Fitting a nanobody to a Streptomycetaceae HNH endonuclease

This site asks a binder to cover hydrophobic side chains while satisfying acidic and basic groups close by, mostly on loops. The target is an HNH endonuclease from Streptomycetaceae, possibly just one domain of it, and the binder is a nanobody. All structures and binding effects here are computed, not measured.

Target sequence: MTTALPVPDPATLSDAQQRGAACVWCAKPLTNITAHDLGARPLPEFGPTVRWYPRCCPTCRKDRA

Starting nanobody: QVQLVESGGGMVQPGGSLRLSCAASGFTLSYYPMSWVRRAPGKGPEWVSDITDAFGITYYADSVKGRFTISRDNAKNTLYLQMNSLKPEDTALYYCVKTEFSGGKPYLSWGQGTQVTVSS

In silico complex, binder last:
């Protein structure tokens, strides 16, 4: 069982933040090189198979480590 | 106009392999997270695998890790699921699913599904 790093409520996040194209904390656009994957998470209020893809920038990752 | 057409299903013996395809039209497949979801007889939908839009990062359900591989060919606008070491419990209707996040909410588009039957 994996303990996931706490992330903001996806209902408060932009479309880009939910699909993993922008940092979940600072909203900066991400690149392949700089992004940290926070793991796909369920969105059960929208169905049992619906997921979102939180990712973050290196600065925000370091601040939460 | 969004269309997802799955193919490649069939009957196979335990331990066999199949490769599912999902031909996408009406949108560029690599711009959206794409998923395989399956529904076994008499059961609700079960998530199988994702590939993300931005960087093609893949995720798998624990029940299929090491046996199934999701991939895509962006030039052909096609999603794949390679299924190896198939078990009877993999028997299900397999759906290709597109997720679009818009206005803070997910919107899903589903194909019609392709049947996989694993039986001796």
């Amino acid at each position: 069982m994996t303990t996931a790093l706490p992330v903001p409520d996806p209902a408060t996040l932009s479309d880009a933040q939910q699909r993993g194209a922008a940092c979940v904390w600072c909203a900066k656009p991400l690149t392949n090189i700089t992004a940290h994957d926070l793991g796909a998470r369920p969105l059960p209020e929208f169905g049992p198979t619906v997921r979102w893809y939180p990712r973050c920038c290196p600065t925000c990752r370091k601040d939460r480590a | 106009q969004v269309q997802l057409v799955e193919s490649g299903g069939g009957m196979v013996q335990p331990g066999g392999s199949l490769r599912l395809s999902c031909a996408a039209s009406g949108f560029t497949l690599s711009y959206y997270p794409m998923s395989w979801v399956r529904r076994a007889p008499g059961k609700g939908p079960e998530w199988v695998s994702d590939i993300t839009d931005a960087f093609g990062i893949t995720y798998y359900a624990d029940s299929v890790k090491g046996r199934f591989t999701i991939s895509r060919d962006n030039a052909k606008n096609t999603l794949y699921l390679q299924m190896n070491s198939l078990k009877p419990e993999d028997t299900a209707l397999y759906y290709c699913v597109k997720t679009e996040f818009s206005g803070g909410k997910p919107y899903l588009s589903w194909g019609q599904g392709t049947q996989v039957t694993v039986s001796s």

Numbering is sequential along each chain and follows no antibody scheme. A script chooses the substitutions and applies them to the parent, meaning the best design so far. Substituted residues always belong to the binder.

1. Phe55→Ser, Ser102→Arg and Lys105→Arg. In CDR2, Phe55 rests against target Thr31, Asn32 and Arg55; in CDR3, Ser102 grazes target Asp15 and Lys105 lies on Phe46. The prediction is an improvement on the starting design, making this the parent. Ser55 hydrogen-bonds to target Arg55 and makes a backbone hydrogen bond with Asn32, while both arginines keep their predecessors' contacts. Serine may suit this polar patch better, though its contribution is not isolated.

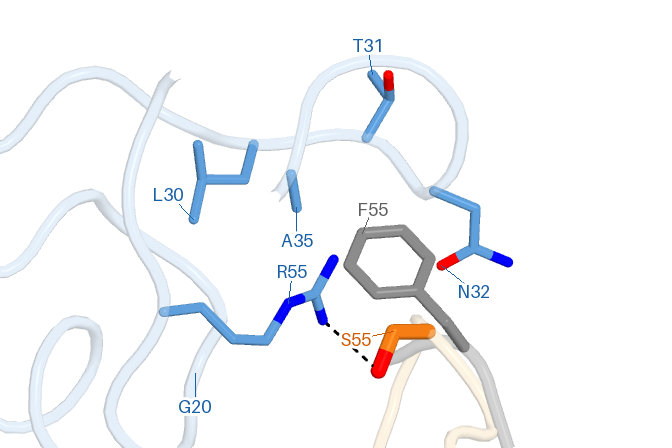
Phe55→Ser, with the old side chain gray, the new one orange, and target residues including Thr31, Asn32 and Arg55 blue. In every panel, a dashed line is a polar contact in that particular model; the discussion ignores those that don't recur across predictions.

2. Leu29→Ile, Ser55→Asp and Ile57→Arg. Leu29 has no lasting contact, Ser55 bonds to target Asn32 and Arg55, and Ile57 brushes target Asp37 and Arg55. This variant is likely to bind about as well as the parent, which stays. Asp55 forms a salt bridge with target Arg55, and Arg57 with target Asp37. Lost hydrogen bonds and repulsion between binder Arg57 and target Arg55 may cancel the benefit.

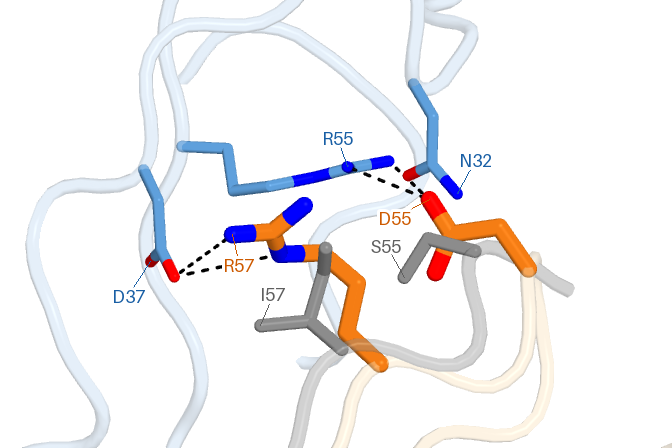
Ile57→Arg and Ser55→Asp beside target Asn32, Asp37 and Arg55.

3. Asp50→Gly, Tyr59→Asn and Phe101→Met. All three original residues touch target Tyr53. Asp50 also pairs with target Arg51, Tyr59 hydrogen-bonds to target Asp37, and Phe101 nestles among target Asp15, Gln18, Arg19 and Trp52. Modeling suggests a large loss of affinity. No reliable pose emerges, so stripping the surroundings of Tyr53 is only a plausible cause.

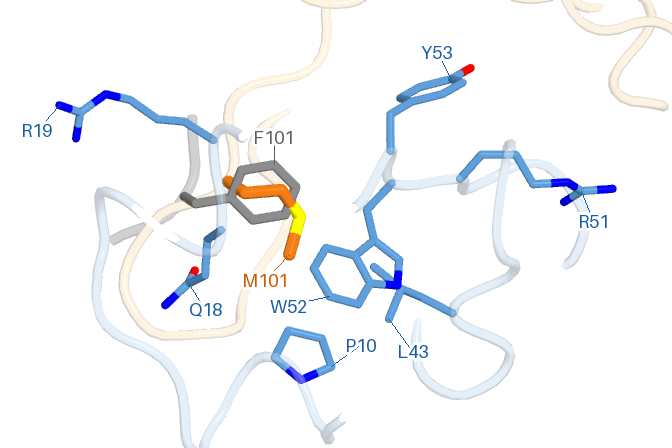
Phe101→Met among target Gln18, Arg19, Trp52 and Tyr53.

4. Asp50→Tyr and Ser55→Phe. Asp50 makes polar contacts with target Arg51 and Tyr53, as Ser55 does with target Asn32 and Arg55. Applied to the parent, the pair is predicted to disfavor binding strongly. The binder cannot be placed with confidence. Bulky rings could disrupt either polar network, and the blame cannot be divided.

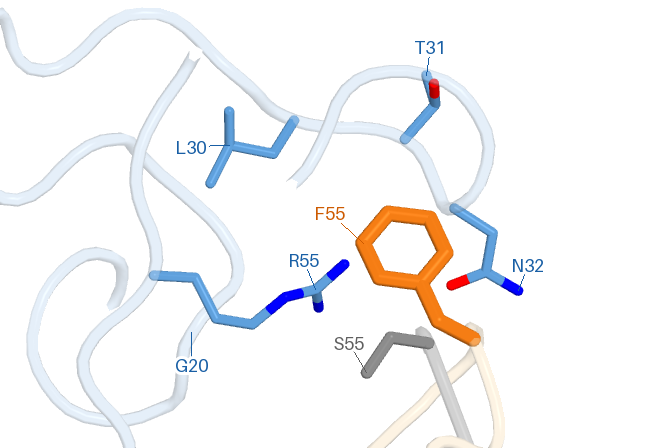
Ser55→Phe near target Thr31, Asn32 and Arg55.

5. Ile57→Tyr and Pro106→Glu. Ile57 only skims target Asp37 and Arg55, whereas Pro106 sits against target Leu43, Phe46 and Val50. Relative to the parent, the computed association is much weaker. The new geometry is uncertain, but a carboxylate on that hydrophobic patch would probably shed water without finding a compensating partner.

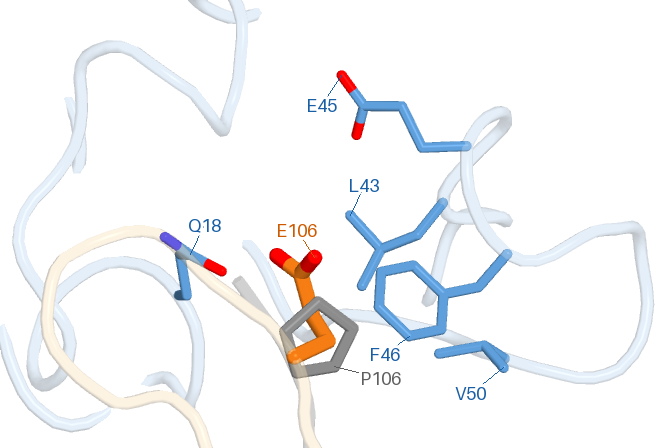
Pro106→Glu with target Leu43, Glu45, Phe46 and Val50.

6. Tyr59→Gly and Pro106→Thr. Tyr59 meets target Asp37, Ala40 and Tyr53, and Pro106 covers the hydrophobic patch. The variant is predicted to be a worse binder than the parent. Gly59 makes no stable contact, and Thr106 keeps target Phe46 and Val50 but misses Leu43. Binder Ser55 also loses its hydrogen bonds, suggesting that reduced packing unsettles other parts of the interface.

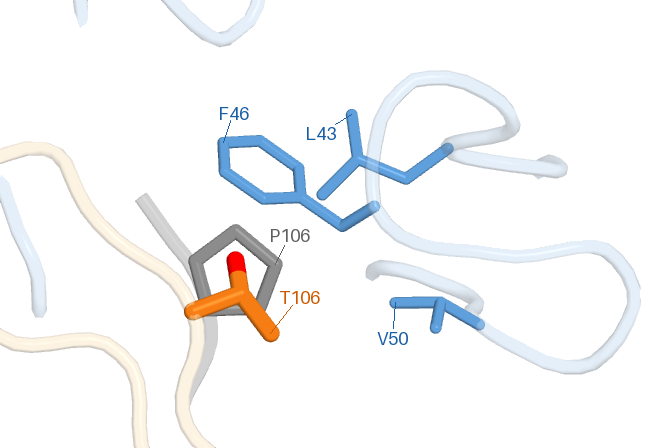
Pro106→Thr against target Leu43, Phe46 and Val50.

7. Phe101→Leu and Arg105→Gly. Phe101 spans target Asp15, Gln18, Arg19, Trp52 and Tyr53, while Arg105 leans on target Phe46. The modeled result is a regression from the parent. Leu101 keeps every neighbor except Asp15, Gly105 hardly reaches Phe46, and binder Pro106 loses target Leu43. The smaller residues probably cover this surface less completely.

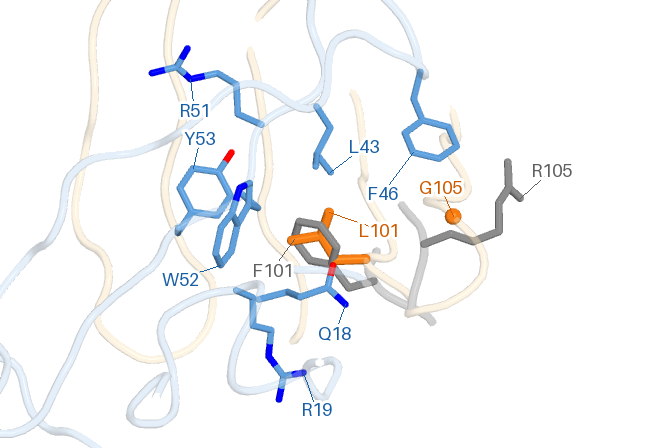
Phe101→Leu and Arg105→Gly with target Gln18, Arg19, Phe46, Trp52 and Tyr53.

8. Ile57→Arg and Thr99→Ile. Ile57 lightly contacts target Asp37 and Arg55; Thr99 has no consistent partner. This variant is expected to bind more avidly than the parent and replaces it. Arg57 hydrogen-bonds to the backbone of target Arg19 and lies against target Arg55 despite their like charges, while Ile99 just reaches target Tyr53. These gains may outweigh the loss of binder Asp50's salt bridge and binder Ser55's bond to target Arg55, although neither substitution is tested alone.

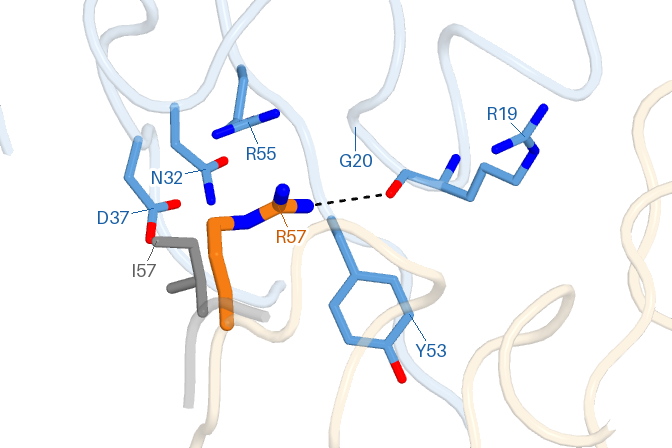
Ile57→Arg amid target Arg19, Asp37, Tyr53 and Arg55.

9. Asp50→Val, Thr52→Ile and Gly103→Arg. Asp50 hydrogen-bonds to target Tyr53, Thr52 touches the same residue, and Gly103 has a backbone hydrogen bond with target Asp15. Modeling suggests that the binder loses much of its affinity. Val50 and Ile52 still touch Tyr53 and Arg103 keeps the backbone bond, but Tyr53 loses its hydrogen bond and its contact with binder Pro33. That tyrosine may need a polar partner as well as cover.

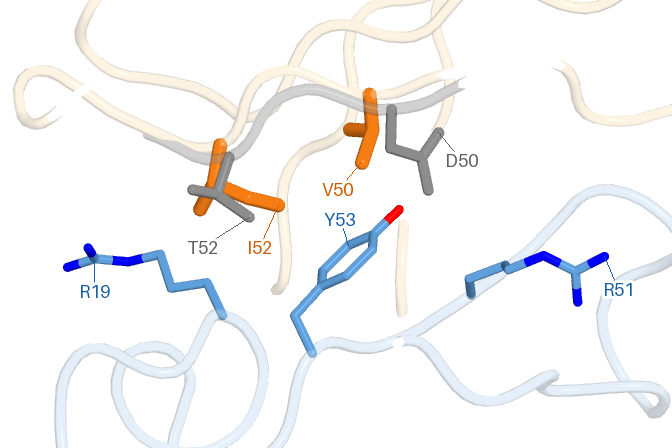
Thr52→Ile and Asp50→Val beside target Arg19, Arg51 and Tyr53.

10. Gly103→Tyr and Gly104→Arg. Gly103 bonds through its backbone to target Asp15, and Gly104 loosely borders target Pro10, Ala11, Leu13, Asp15 and Gln18. The pair is predicted to favor binding and is carried forward. Tyr103 preserves the bond, while Arg104 settles against Leu13 and adds backbone hydrogen bonds with Asp15 and Gln18. Replacing flexible glycines may also help hold CDR3 in its bound shape.

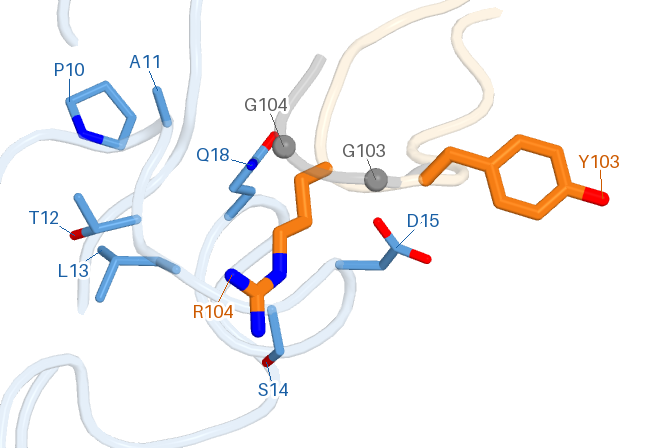
Gly104→Arg and Gly103→Tyr alongside target Leu13, Asp15 and Gln18.

11. Arg102→Ser and Arg104→Gly. Arg102 only grazes target Asp15, whereas Arg104 engages target Leu13, Asp15 and Gln18. Relative to the parent, the modeled association weakens greatly. Ser102 has no persistent contact, Gly104 makes only glancing ones, and binder Tyr103 loses its bond to Asp15, although binder Phe101 gains one. The loop seems to rearrange unfavorably.

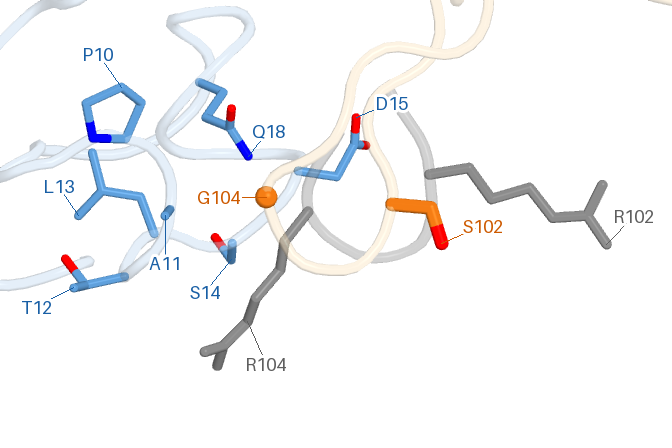
Arg104→Gly and Arg102→Ser near target Leu13, Asp15 and Gln18.

12. Pro33→Phe and Leu108→Met. Pro33, in CDR1, touches target Tyr53, and Leu108 touches target Val50. The variant is computed to be a poorer binder than the parent. Both contacts survive, Phe33 adds target Arg19, and new hydrogen bonds appear elsewhere. However, binder Thr52 leaves target Tyr53 and binder Phe101 leaves target Trp52, so the added bulk may displace more valuable packing.

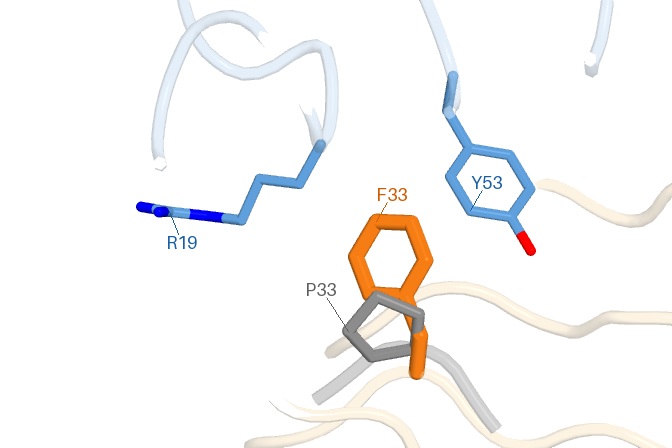
Pro33→Phe next to target Arg19 and Tyr53.

13. Arg104→Gly and Arg105→Lys. Arg104 holds target Leu13, Asp15 and Gln18, and Arg105 rests on target Phe46. The prediction is a step back from the parent. Lys105 retains Phe46, but Gly104 gives up the backbone bonds and close packing. Position 104 is therefore the likelier cause, consistent with variant 11.

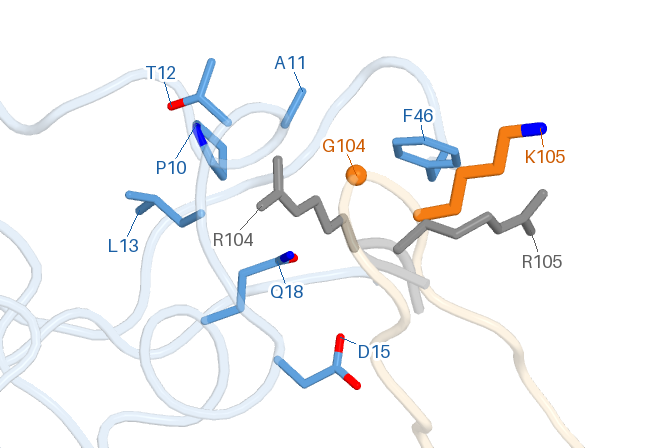
Arg104→Gly and Arg105→Lys with target Leu13, Asp15, Gln18 and Phe46.

14. Pro106→Trp and Leu108→Trp. Pro106 contacts target Leu43, Phe46 and Val50, sharing the last with Leu108. This variant is likely to bind far less avidly than the parent. There is no trustworthy structure to inspect, but two indole rings may be too large here, however hydrophobic they are.

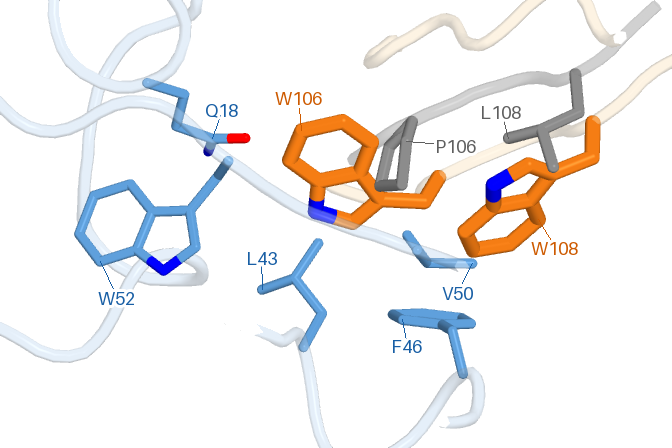
Pro106→Trp and Leu108→Trp around target Leu43, Phe46, Val50 and Trp52.

15. Ser55→Phe and Arg102→Ser. Ser55 has a backbone hydrogen bond with target Asn32, and Arg102 sits at the edge of target Asp15. Modeling suggests a large drop in affinity. Phe55 trades the bond for contact with target Thr31 and Asn32. Ser102 gains a backbone bond with target Gln18, but binder Tyr103 and Arg104 lose their backbone bonds. Together with variant 11, this hints that Arg102 supports the loop's shape despite scarcely meeting the target.

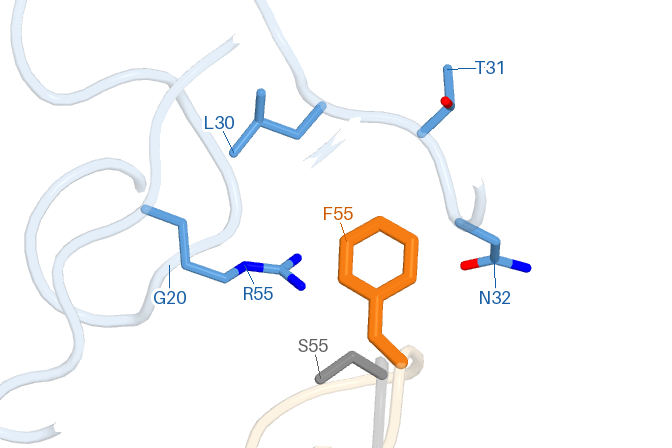
Ser55→Phe facing target Thr31, Asn32 and Arg55.

16. Tyr103→Gly and Arg105→Lys. Tyr103 has a backbone bond with target Asp15, and Arg105 covers target Phe46. Applied to the parent, these substitutions are expected to disfavor binding heavily. Lys105 keeps its contact, but neither Gly103 nor binder Arg104 bonds to Asp15. Glycine made that bond in earlier parents, so its effect probably depends on the neighboring residues.

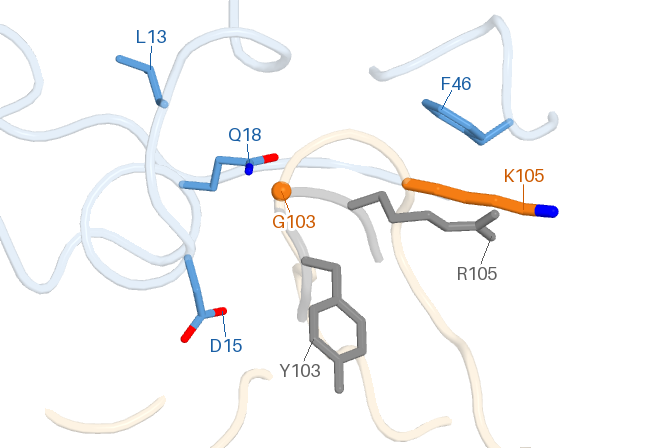
Arg105→Lys and Tyr103→Gly beside target Leu13, Asp15, Gln18 and Phe46.

17. Ser55→Asp and Arg105→Ile. Ser55 bonds to target Asn32, and Arg105 lies along target Phe46. The predicted association is far weaker than the parent's. Asp55 gains a salt bridge with target Arg55, but Ile105 scarcely reaches Phe46. Binder Pro106 loses target Leu43, and binder Arg104 swaps its bond with target Gln18 for one with Leu13. Since Asp55 is tolerated in variant 2, the branched isoleucine is the stronger suspect, though the backgrounds differ.

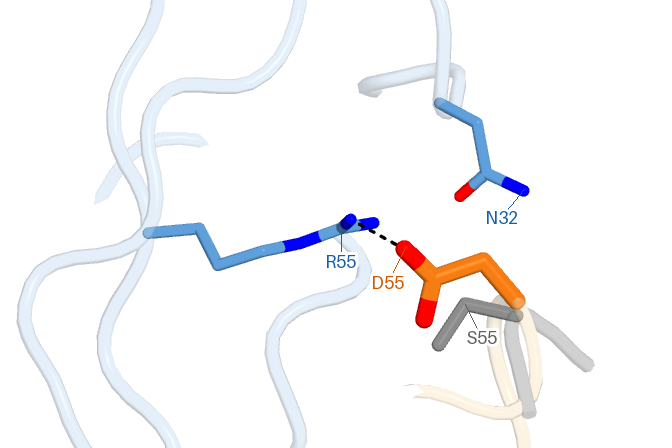
Ser55→Asp with target Asn32 and Arg55.

The best design is variant 10, which accumulates Phe55→Ser, Ile57→Arg, Thr99→Ile, Ser102→Arg, Gly103→Tyr, Gly104→Arg and Lys105→Arg. It is predicted to bind far better than the start, with moderate confidence in the interface.

Final sequence: QVQLVESGGGMVQPGGSLRLSCAASGFTLSYYPMSWVRRAPGKGPEWVSDITDASGRTYYADSVKGRFTISRDNAKNTLYLQMNSLKPEDTALYYCVKIEFRYRRPYLSWGQGTQVTVSS

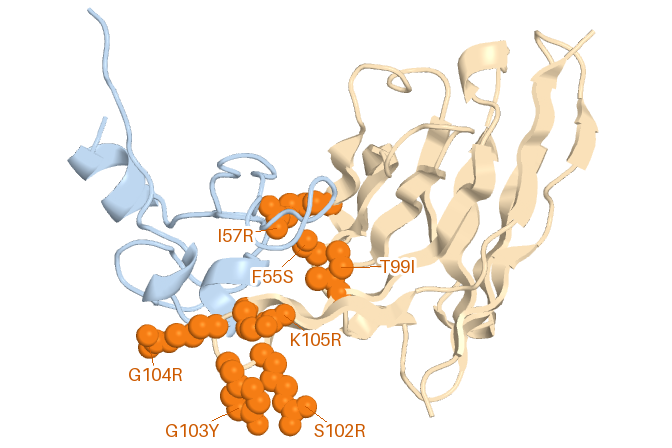
The final complex, with the target pale blue, the binder pale orange, and side chains that differ from the start as orange spheres.

So what does this target want? At the center, the predictions favor surrounding target Tyr53 with the binder's compact Pro33 and Thr52, hydrogen-bonding Asp50, and aromatic Tyr59 and Phe101. In CDR2 they favor small, polar Ser55 and long, basic Arg57, which pairs with target Asp37 in the final model but changes partners between models. Binder Asp53 pairs with target Arg19, and framework Val37, Pro45 and Trp47 cover target Thr49, though none of these is varied.

Along CDR3, the predictions favor Arg102, Tyr103 and Arg104, apparently to support backbone bonds with target Asp15 and Gln18. The target's Leu43, Phe46 and Val50 are best served by a long side chain at binder position 105, proline at 106 and leucine at 108. Because every variant combines substitutions, each of these preferences is an inference. On that evidence, avoid returning glycine to 103 or 104, removing the carboxylate at 50, shrinking the central aromatics, or putting an acid or oversized rings on the hydrophobic patch.